# Fitting a nanobody to Cas2, swap by swap

Cas2 is a CRISPR-associated protein that helps microbes store fragments of invading DNA as immune memory. The site considered here combines helical surfaces, a short stretch of strand and nearby loops.

Target sequence: MKMNTILISYDLRAPGKDYPKLKSHLESYGNWAKPLESVWLIRTALTAVQVRDAAKNNVDQNDKIFAVDITSKESAWNNLSNDVSQWIQSNWK

Starting nanobody: DVQLVESGGGLVQPGGSLRLSCAASGDASRIAGTGWYRQAPGKQRELVATIFKGGTTMYADSVKGRFTISRDNAKNTVYLQMNSLRPEDTAVYYCNAGRATSDGPSPEYWGQGTLVTVSS

Folding the sequences together gives this model.
Amino acid sequence: MKMNTILISYDLRAPGKDYPKLKSHLESYGNWAKPLESVWLIRTALTAVQVRDAAKNNVDQNDKIFAVDITSKESAWNNLSNDVSQWIQSNWK
Amino acid sequence: DVQLVESGGGLVQPGGSLRLSCAASGDASRIAGTGWYRQAPGKQRELVATIFKGGTTMYADSVKGRFTISRDNAKNTVYLQMNSLRPEDTAVYYCNAGRATSDGPSPEYWGQGTLVTVSS
């Protein structure tokens, strides 16, 4: 099974209104980590396009969403929690 | 912890229908997302369908229009209705789910699988 690691990031114009719905949606992938406030890493069989499409249903039409397949690409980080760091190490290739 | 149990598999003729169930137990009130996967003999496991907490669904191209994923939150159960079955749908079907946490990363759970055989 091909599993992808998809980075999704967003810029919400009204985060108090839209973020709870988007958060609940992203959590429902079931295998994810959240390294930054507006950045999620999703381990899924879906493509970046499909991840973007599903997220669109959970935001307003003027909100910005960016998704990219970063599977097996070089990564580096500073000052992430141990849990997120371990997730990245286990869910990257 | 969470346990997932699949049921509803069996032998069916081409063109027939089956309904699979994925029942979650344990700390099941925190289940986030559910997907159905399948693995045919000698092949890698592939995604069949997924349902998000908000009700959005996605399907593999090979099953669109024939399979429907749904959820009963009161029963902590996800269903896969499979219509117009073909011999190439023969596989062990697995359900998969994660559990929402307040602190990320989500733990992932798999069931043991249920066999679907489509043969005349």
């Amino acid at each position: 099974m091909k599993m992808n690691t998809i980075l999704i990031s967003y810029d919400l114009r009204a985060p108090g209104k839209d973020y709870p719905k988007l958060k609940s949606h992203l959590e429902s992938y079931g295998n994810w980590a959240k390294p930054l406030e507006s950045v999620w890493l999703i381990r899924t069989a879906l493509t970046a396009v499909q991840v973007r499409d599903a997220a669109k249903n959970n935001v307003d039409q003027n909100d910005k969403i960016f998704a990219v397949d970063i599977t097996s690409k070089e990564s580096a980080w500073n000052n992430l929690s141990n849990d997120v760091s371990q997730w990245i190490q286990s869910n990257w290739k | 912890d969470v346990q997932l149990v699949e049921s509803g598999g069996g032998l069916v003729q081409p063109g027939g229908s089956l309904r699979l169930s994925c029942a979650a137990s344990g700390d099941a009130s925190r289940i986030a997302g559910t997907g159905w996967y399948r693995q045919a003999p000698g092949k890698q496991r592939e995604l069949v369908a997924t349902i998000f907490k908000g009700g959005t669904t996605m399907y593999a191209d090979s099953v669109k229009g024939r399979f429907t994923i749904s959820r009963d939150n009161a029963k902590n159960t996800v269903y896969l209705q499979m219509n117009s079955l073909r011999p190439e749908d023969t596989a062990v079907y697995y359900c998969n789910a994660g559990r929402a946490t307040s602190d990320g990363p989500s733990p992932e759970y798999w069931g043991q699988g249920t066999l679907v055989t489509v043969s005349s």

All structures and binding effects below were computed, and none was measured. Numbering runs sequentially along each chain, without an antibody scheme. The binder's three variable loops are CDR1, CDR2 and CDR3, and each variant was built on the best design so far, called the parent.

## 1. A32G and S106T

In CDR1, Ala32 rested against target Glu27. In CDR3, Ser106 hydrogen-bonded to the backbone of target Gly30 and Trp32. After both swaps, the modelled interface was plausibly as stable as before, so the parent stayed.

Gly32 only grazed target Ser28, and Thr106 kept the Gly30 bond but lost Trp32. The contacts do not explain why these losses cost so little.

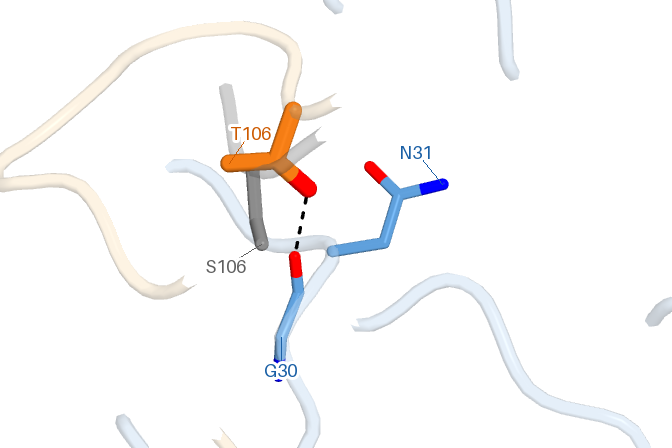
S106T near target Gly30 and Asn31, with the old binder laid onto the new pose, the old side chain gray, the new one orange and target residues blue. Throughout, dashed lines are the polar contacts of just the one model drawn; the text goes by what most predictions agree on, which may be fewer bonds.

## 2. A32G and M58I

This pair changed Ala32, beside target Glu27, and CDR2's Met58, which lay across target Leu46, Gln50, Asp53 and Ala54. Grafting it onto the parent left the predicted grip about unchanged, and neither swap was kept.

The variant could not be placed reliably, leaving its contacts unknown.

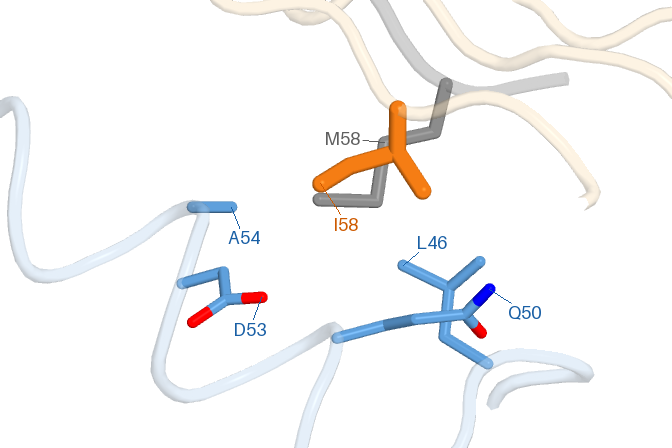
M58I with target Leu46, Gln50, Asp53 and Ala54.

## 3. G54E and P105R

Gly54 in CDR2 had no steady partner, while Pro105 in CDR3 sat against target Ala33, Asp83, Val84 and Trp87. The computed effect was favorable for binding, and this variant became the parent.

Glu54 hydrogen-bonded to target His25 and Asn58, both able to donate to a carboxylate. Arg105 retained the proline's partners except Val84, and its positive charge may have suited Asp83. Either swap could have supplied the gain.

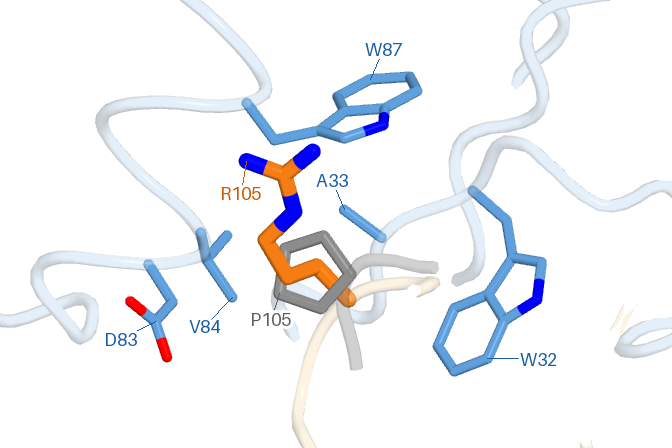
P105R with target Trp32, Ala33, Asp83, Val84 and Trp87.

## 4. F52L and R105M

CDR2's Phe52 nestled among target His25, Ser28, Tyr29 and Ala54, and binder Arg105 met target Ala33, Asp83 and Trp87. With both replaced, binding was expected to fall far below the parent's, and the variant was dropped.

No dependable pose emerged. Losing the aromatic ring, the charge or both may have been responsible.

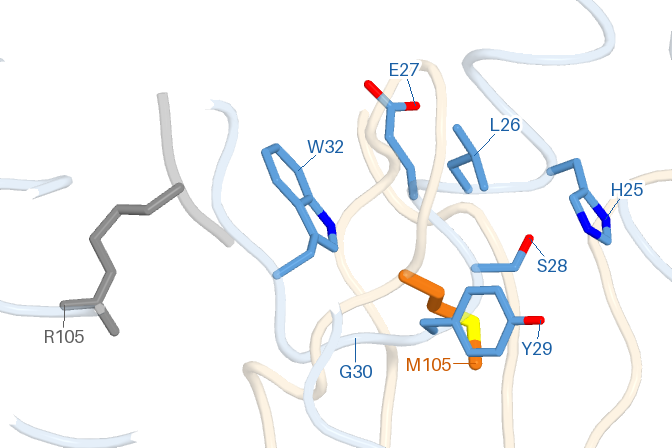
R105M laid onto the parent's pose, with target His25 through Gly30 and Trp32.

## 5. T101S

Thr101 in CDR3 touched target Trp32 and used its backbone to hydrogen-bond with target Lys23 and Glu27. T101S was predicted to be neutral for binding, and the parent stood.

Ser101 kept the Trp32 contact without those bonds, and binder Asp103 came near the like-charged target Asp83. Threonine's extra methyl group seemed dispensable.

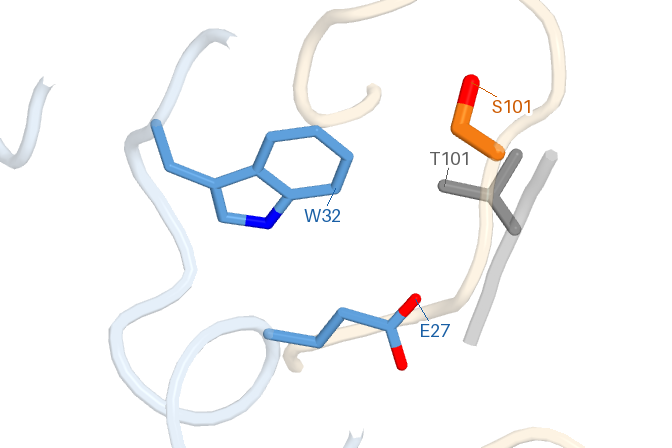
T101S with target Glu27 and Trp32.

## 6. G33R, F52M and S106L

CDR1's Gly33 brushed target Ser28, Phe52 occupied the patch around target His25 and Tyr29, and Ser106 engaged target Gly30, Asn31 and Trp32. After these swaps, the modelled interface was plausibly far less stable, and they were discarded.

With no trustworthy pose, the cause remained open. Two positions gained bulk just as the ring was removed, and any of these changes could have spoiled the fit.

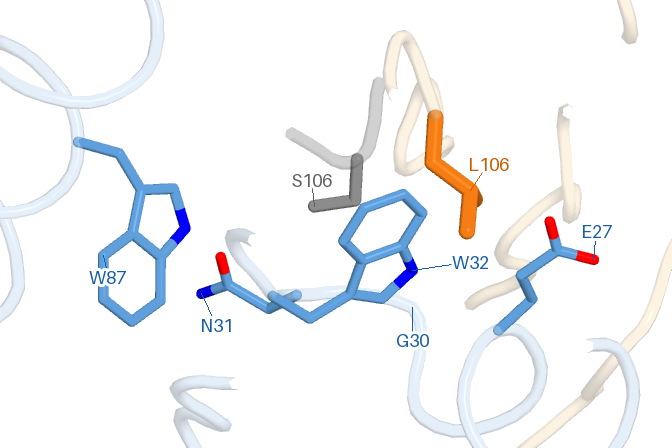
S106L laid onto the parent's pose, near target Gly30, Asn31, Trp32 and Trp87.

## 7. F52G, K53R and S106N

Binder Phe52 and Ser106 still had those same partners. Lys53 in CDR2 touched target Ser24 and made a backbone hydrogen bond to target Ser28. Grafting in the three swaps greatly loosened the predicted grip, so the parent remained.

The binding geometry was uncertain. Glycine would leave the ring's space empty, a plausible cost, although the other swaps may have contributed.

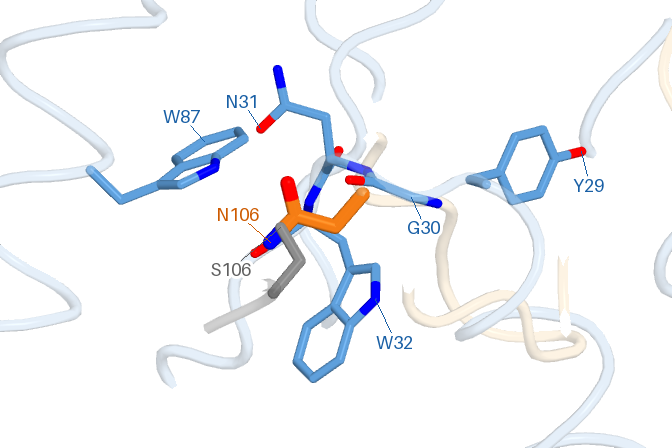
S106N laid onto the parent's pose, with target Tyr29 through Trp32 and Trp87.

## 8. F52Y and G104T

One swap added a hydroxyl to Phe52, beside target His25 and Tyr29. The other replaced CDR3's Gly104, whose backbone bonded to that of target Lys34. The computed effect was strongly unfavorable, and neither was kept.

No clear pose was available to explain it. A hydroxyl can be costly to bury, and threonine cannot readily adopt every backbone shape that glycine can.

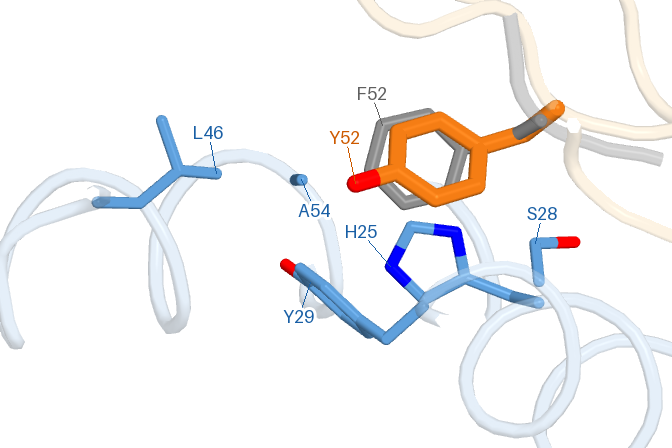
F52Y laid onto the parent's pose, with target His25, Ser28, Tyr29, Leu46 and Ala54.

## 9. F52Y, E54G and G104S

Alongside Phe52 on the target's helices and Gly104 at target Lys34, this variant changed Glu54, the partner of target His25 and Asn58. Binding was expected to decrease sharply, and the parent was retained.

Again the pose was unresolved. Tyrosine at 52 and the loss of Gly104 were shared with the previous variant, so both were suspects, as was the missing carboxylate.

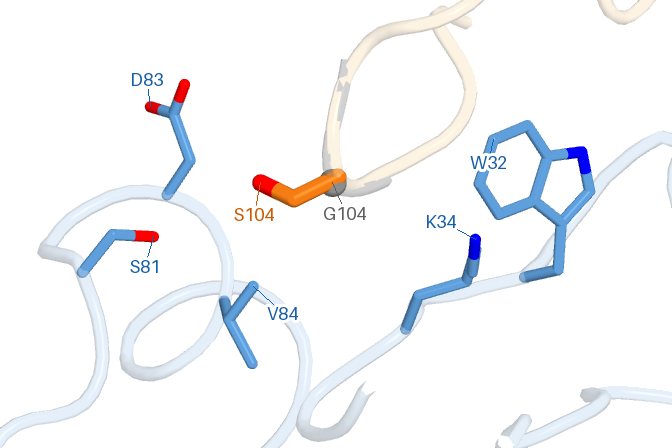
G104S with target Trp32, Lys34, Ser81, Asp83 and Val84.

## 10. G33T and T101S

Binder Gly33 scarcely reached target Ser28, while Thr101 contacted target Lys23, Glu27 and Trp32. The pair was predicted to be favorable for binding and was carried forward.

The pose shifted. Thr33 settled against target Ser28, and Ser101 touched target Gly30 while its backbone bonded to Glu27 and Trp32. Because T101S alone had been neutral on the same parent, the gain probably required Thr33, which may have filled a gap or worked together with the serine.

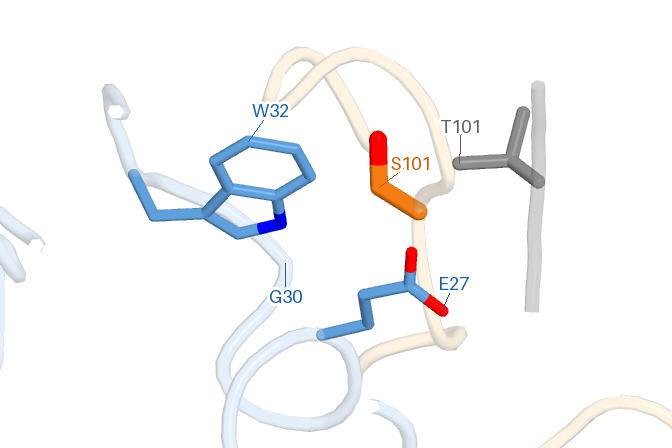
T101S with target Glu27, Gly30 and Trp32, the old binder laid onto the new pose.

## 11. R99L

Arg99 in CDR3 made only glancing contact with target Ser28 and Gly30. After R99L, the modelled interface was plausibly more stable, giving a new parent.

Leu99 touched the same residues just as lightly, so contacts do not explain the gain. Removing a long, charged side chain from the interface's edge may have helped indirectly.

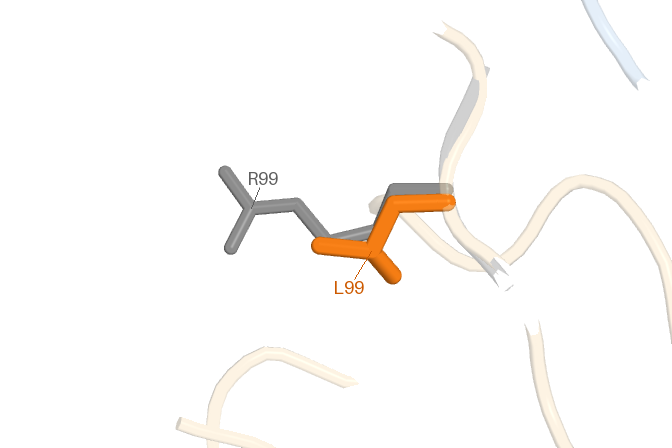
R99L, with no target residue close enough to be drawn.

## 12. M58I and G98I

Binder Met58 lay against target Gln50, Asp53 and Ala54, while CDR3's Gly98 had no consistent contact. Grafting in both isoleucines improved the predicted grip, and both were kept.

Ile58 met target Leu46, Gln50 and Ala54, trading a charged neighbor for a nonpolar one. Ile98 skimmed target Ser28, Tyr29 and Gly30, and binder Thr33 now bonded to Ser28's backbone. Better hydrophobic fit is plausible, but neither swap was isolated, and M58I had brought no gain alongside A32G.

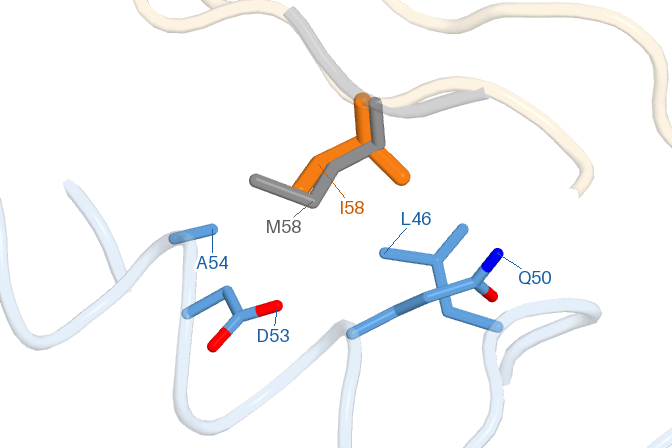
M58I beside target Leu46, Gln50, Asp53 and Ala54.

## 13. I58E

Binder Ile58 covered target Leu46, Gln50 and Ala54. With glutamate there, binding was expected to decrease relative to the parent, so isoleucine stayed.

Of those partners, Glu58 retained only Gln50, and it sat close to target Asp53. Lost nonpolar packing and repulsion between the acids likely outweighed a new hydrogen bond from binder Thr56 to target Asn57.

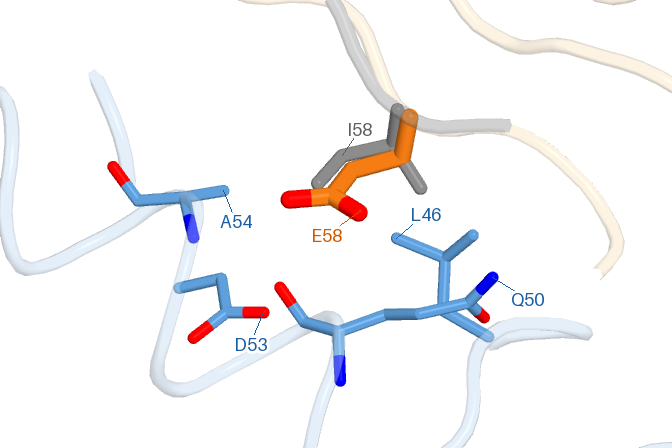
I58E with target Leu46, Gln50, Asp53 and Ala54.

## 14. A32G, T56I and S106G

Binder Ala32 touched target Ser28, CDR2's Thr56 touched target Ala54, and Ser106 lay against target Gly30, bonded backbone to backbone. The computed effect was favorable, and all three swaps entered the parent.

Ile56 reached target Asn57 as well as Ala54, Gly32 eased away from Ser28, and Gly106 preserved the backbone bond, which needs no side chain. Added nonpolar surface or freer loop geometry could each have helped.

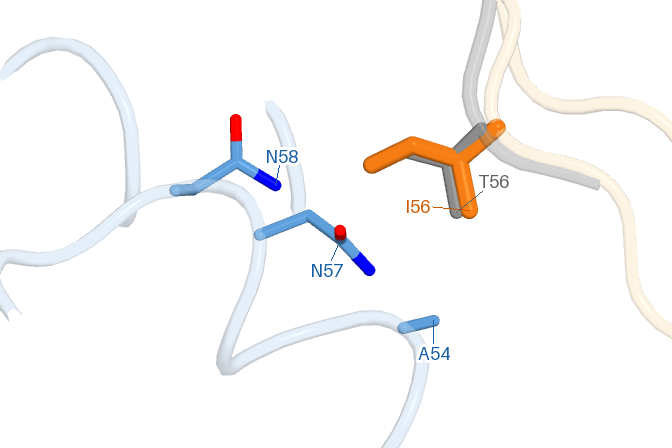
T56I with target Ala54, Asn57 and Asn58.

## 15. E54Y and A100P

Binder Glu54 hydrogen-bonded to target His25 and Asn58, while CDR3's Ala100 grazed target Glu27 and Ser28. The pair was predicted to be unfavorable for binding and was set aside.

Tyr54 turned to target Lys21 and Ser24, bonding to the latter, and Pro100 remained peripheral. The new contacts may have been poor substitutes for glutamate's, or proline may have strained the loop.

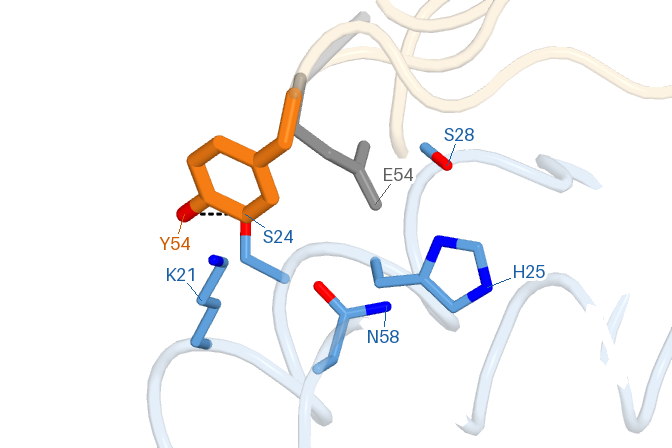
E54Y with target Lys21, Ser24, His25, Ser28 and Asn58.

## 16. T33Q and D103Y

Binder Thr33 leaned on target Ser28, and CDR3's Asp103 just reached target Trp32. The modelled interface after these swaps was plausibly as stable as before, leaving the parent in place.

Gln33 hydrogen-bonded to Ser28's backbone, perhaps an even trade for threonine's packing. Tyr103 hardly engaged Trp32, so its ring apparently added little.

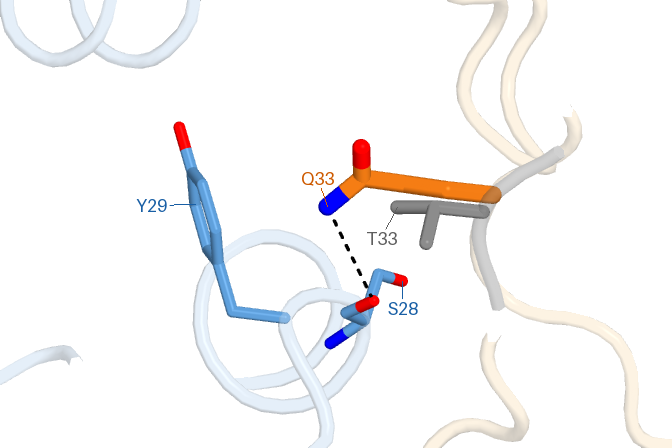
T33Q with target Ser28 and Tyr29.

## 17. F52L

Binder Phe52 bridged target His25, Tyr29, Leu46 and Ala54. Grafting F52L onto the parent loosened its predicted grip, and phenylalanine was retained.

Leu52 only brushed His25, Tyr29 and Ala54, and binder Ile58 also lost target Ala54. This lone swap suggested that hydrophobicity was insufficient without the ring's size and flat shape.

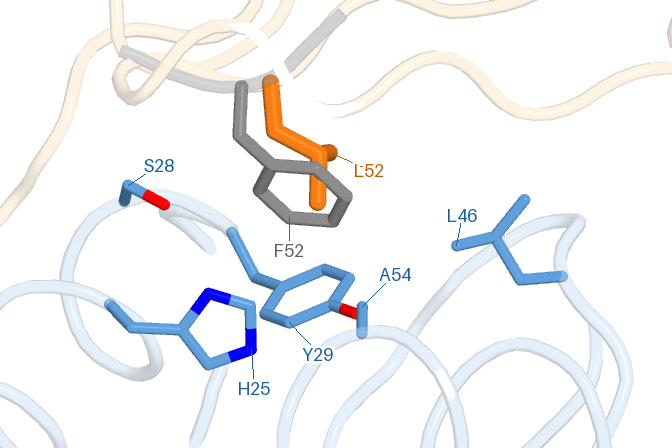
F52L with target His25, Ser28, Tyr29, Leu46 and Ala54.

## The resulting design

Variant 14 was the best overall, with predicted binding far better than the start's and a confidently modelled interface. It carried A32G, G33T, G54E, T56I, M58I, G98I, R99L, T101S, P105R and S106G.

Final sequence: DVQLVESGGGLVQPGGSLRLSCAASGDASRIGTTGWYRQAPGKQRELVATIFKEGITIYADSVKGRFTISRDNAKNTVYLQMNSLRPEDTAVYYCNAILASSDGRGPEYWGQGTLVTVSS

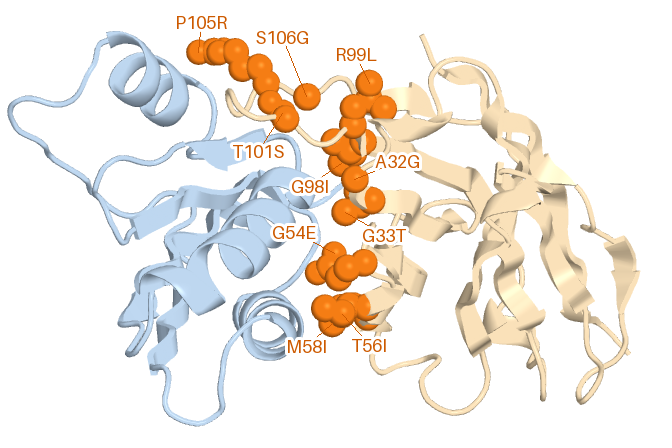
The whole final complex, with the target pale blue, the binder pale orange and side chains that differ from the start as orange spheres.

## What Cas2 wants from a binder

The predictions favor a largely nonpolar CDR2 against the target's helices. Phe52 sits among target His25, Tyr29, Leu46 and Ala54, with isoleucines at 56 and 58 extending the packing. Beside them, Glu54 accepts hydrogen bonds from target His25 and Asn58. Positions 54 and 56 were never changed alone, so their preferences are less certain.

In CDR3, the models favor backbone pairing: binder positions 101 and 104 to 106 bond along target Glu27, Gly30 and Trp32, with small residues at 101, 104 and 106. They also prefer leucine to arginine at 99. In CDR1, threonine or glutamine at 33 can engage target Ser28, while framework residues Tyr37, Arg45, Leu47 and Trp110 cover target Met1, Ala45 and Leu46.

The predictions argue most directly against an acid at binder position 58, near target Asp53, and against shrinking Phe52 to leucine. Every other variant that replaced Phe52, Glu54 or Gly104 also had weaker predicted binding, though always with accompanying swaps, so keeping those residues is the cautious choice.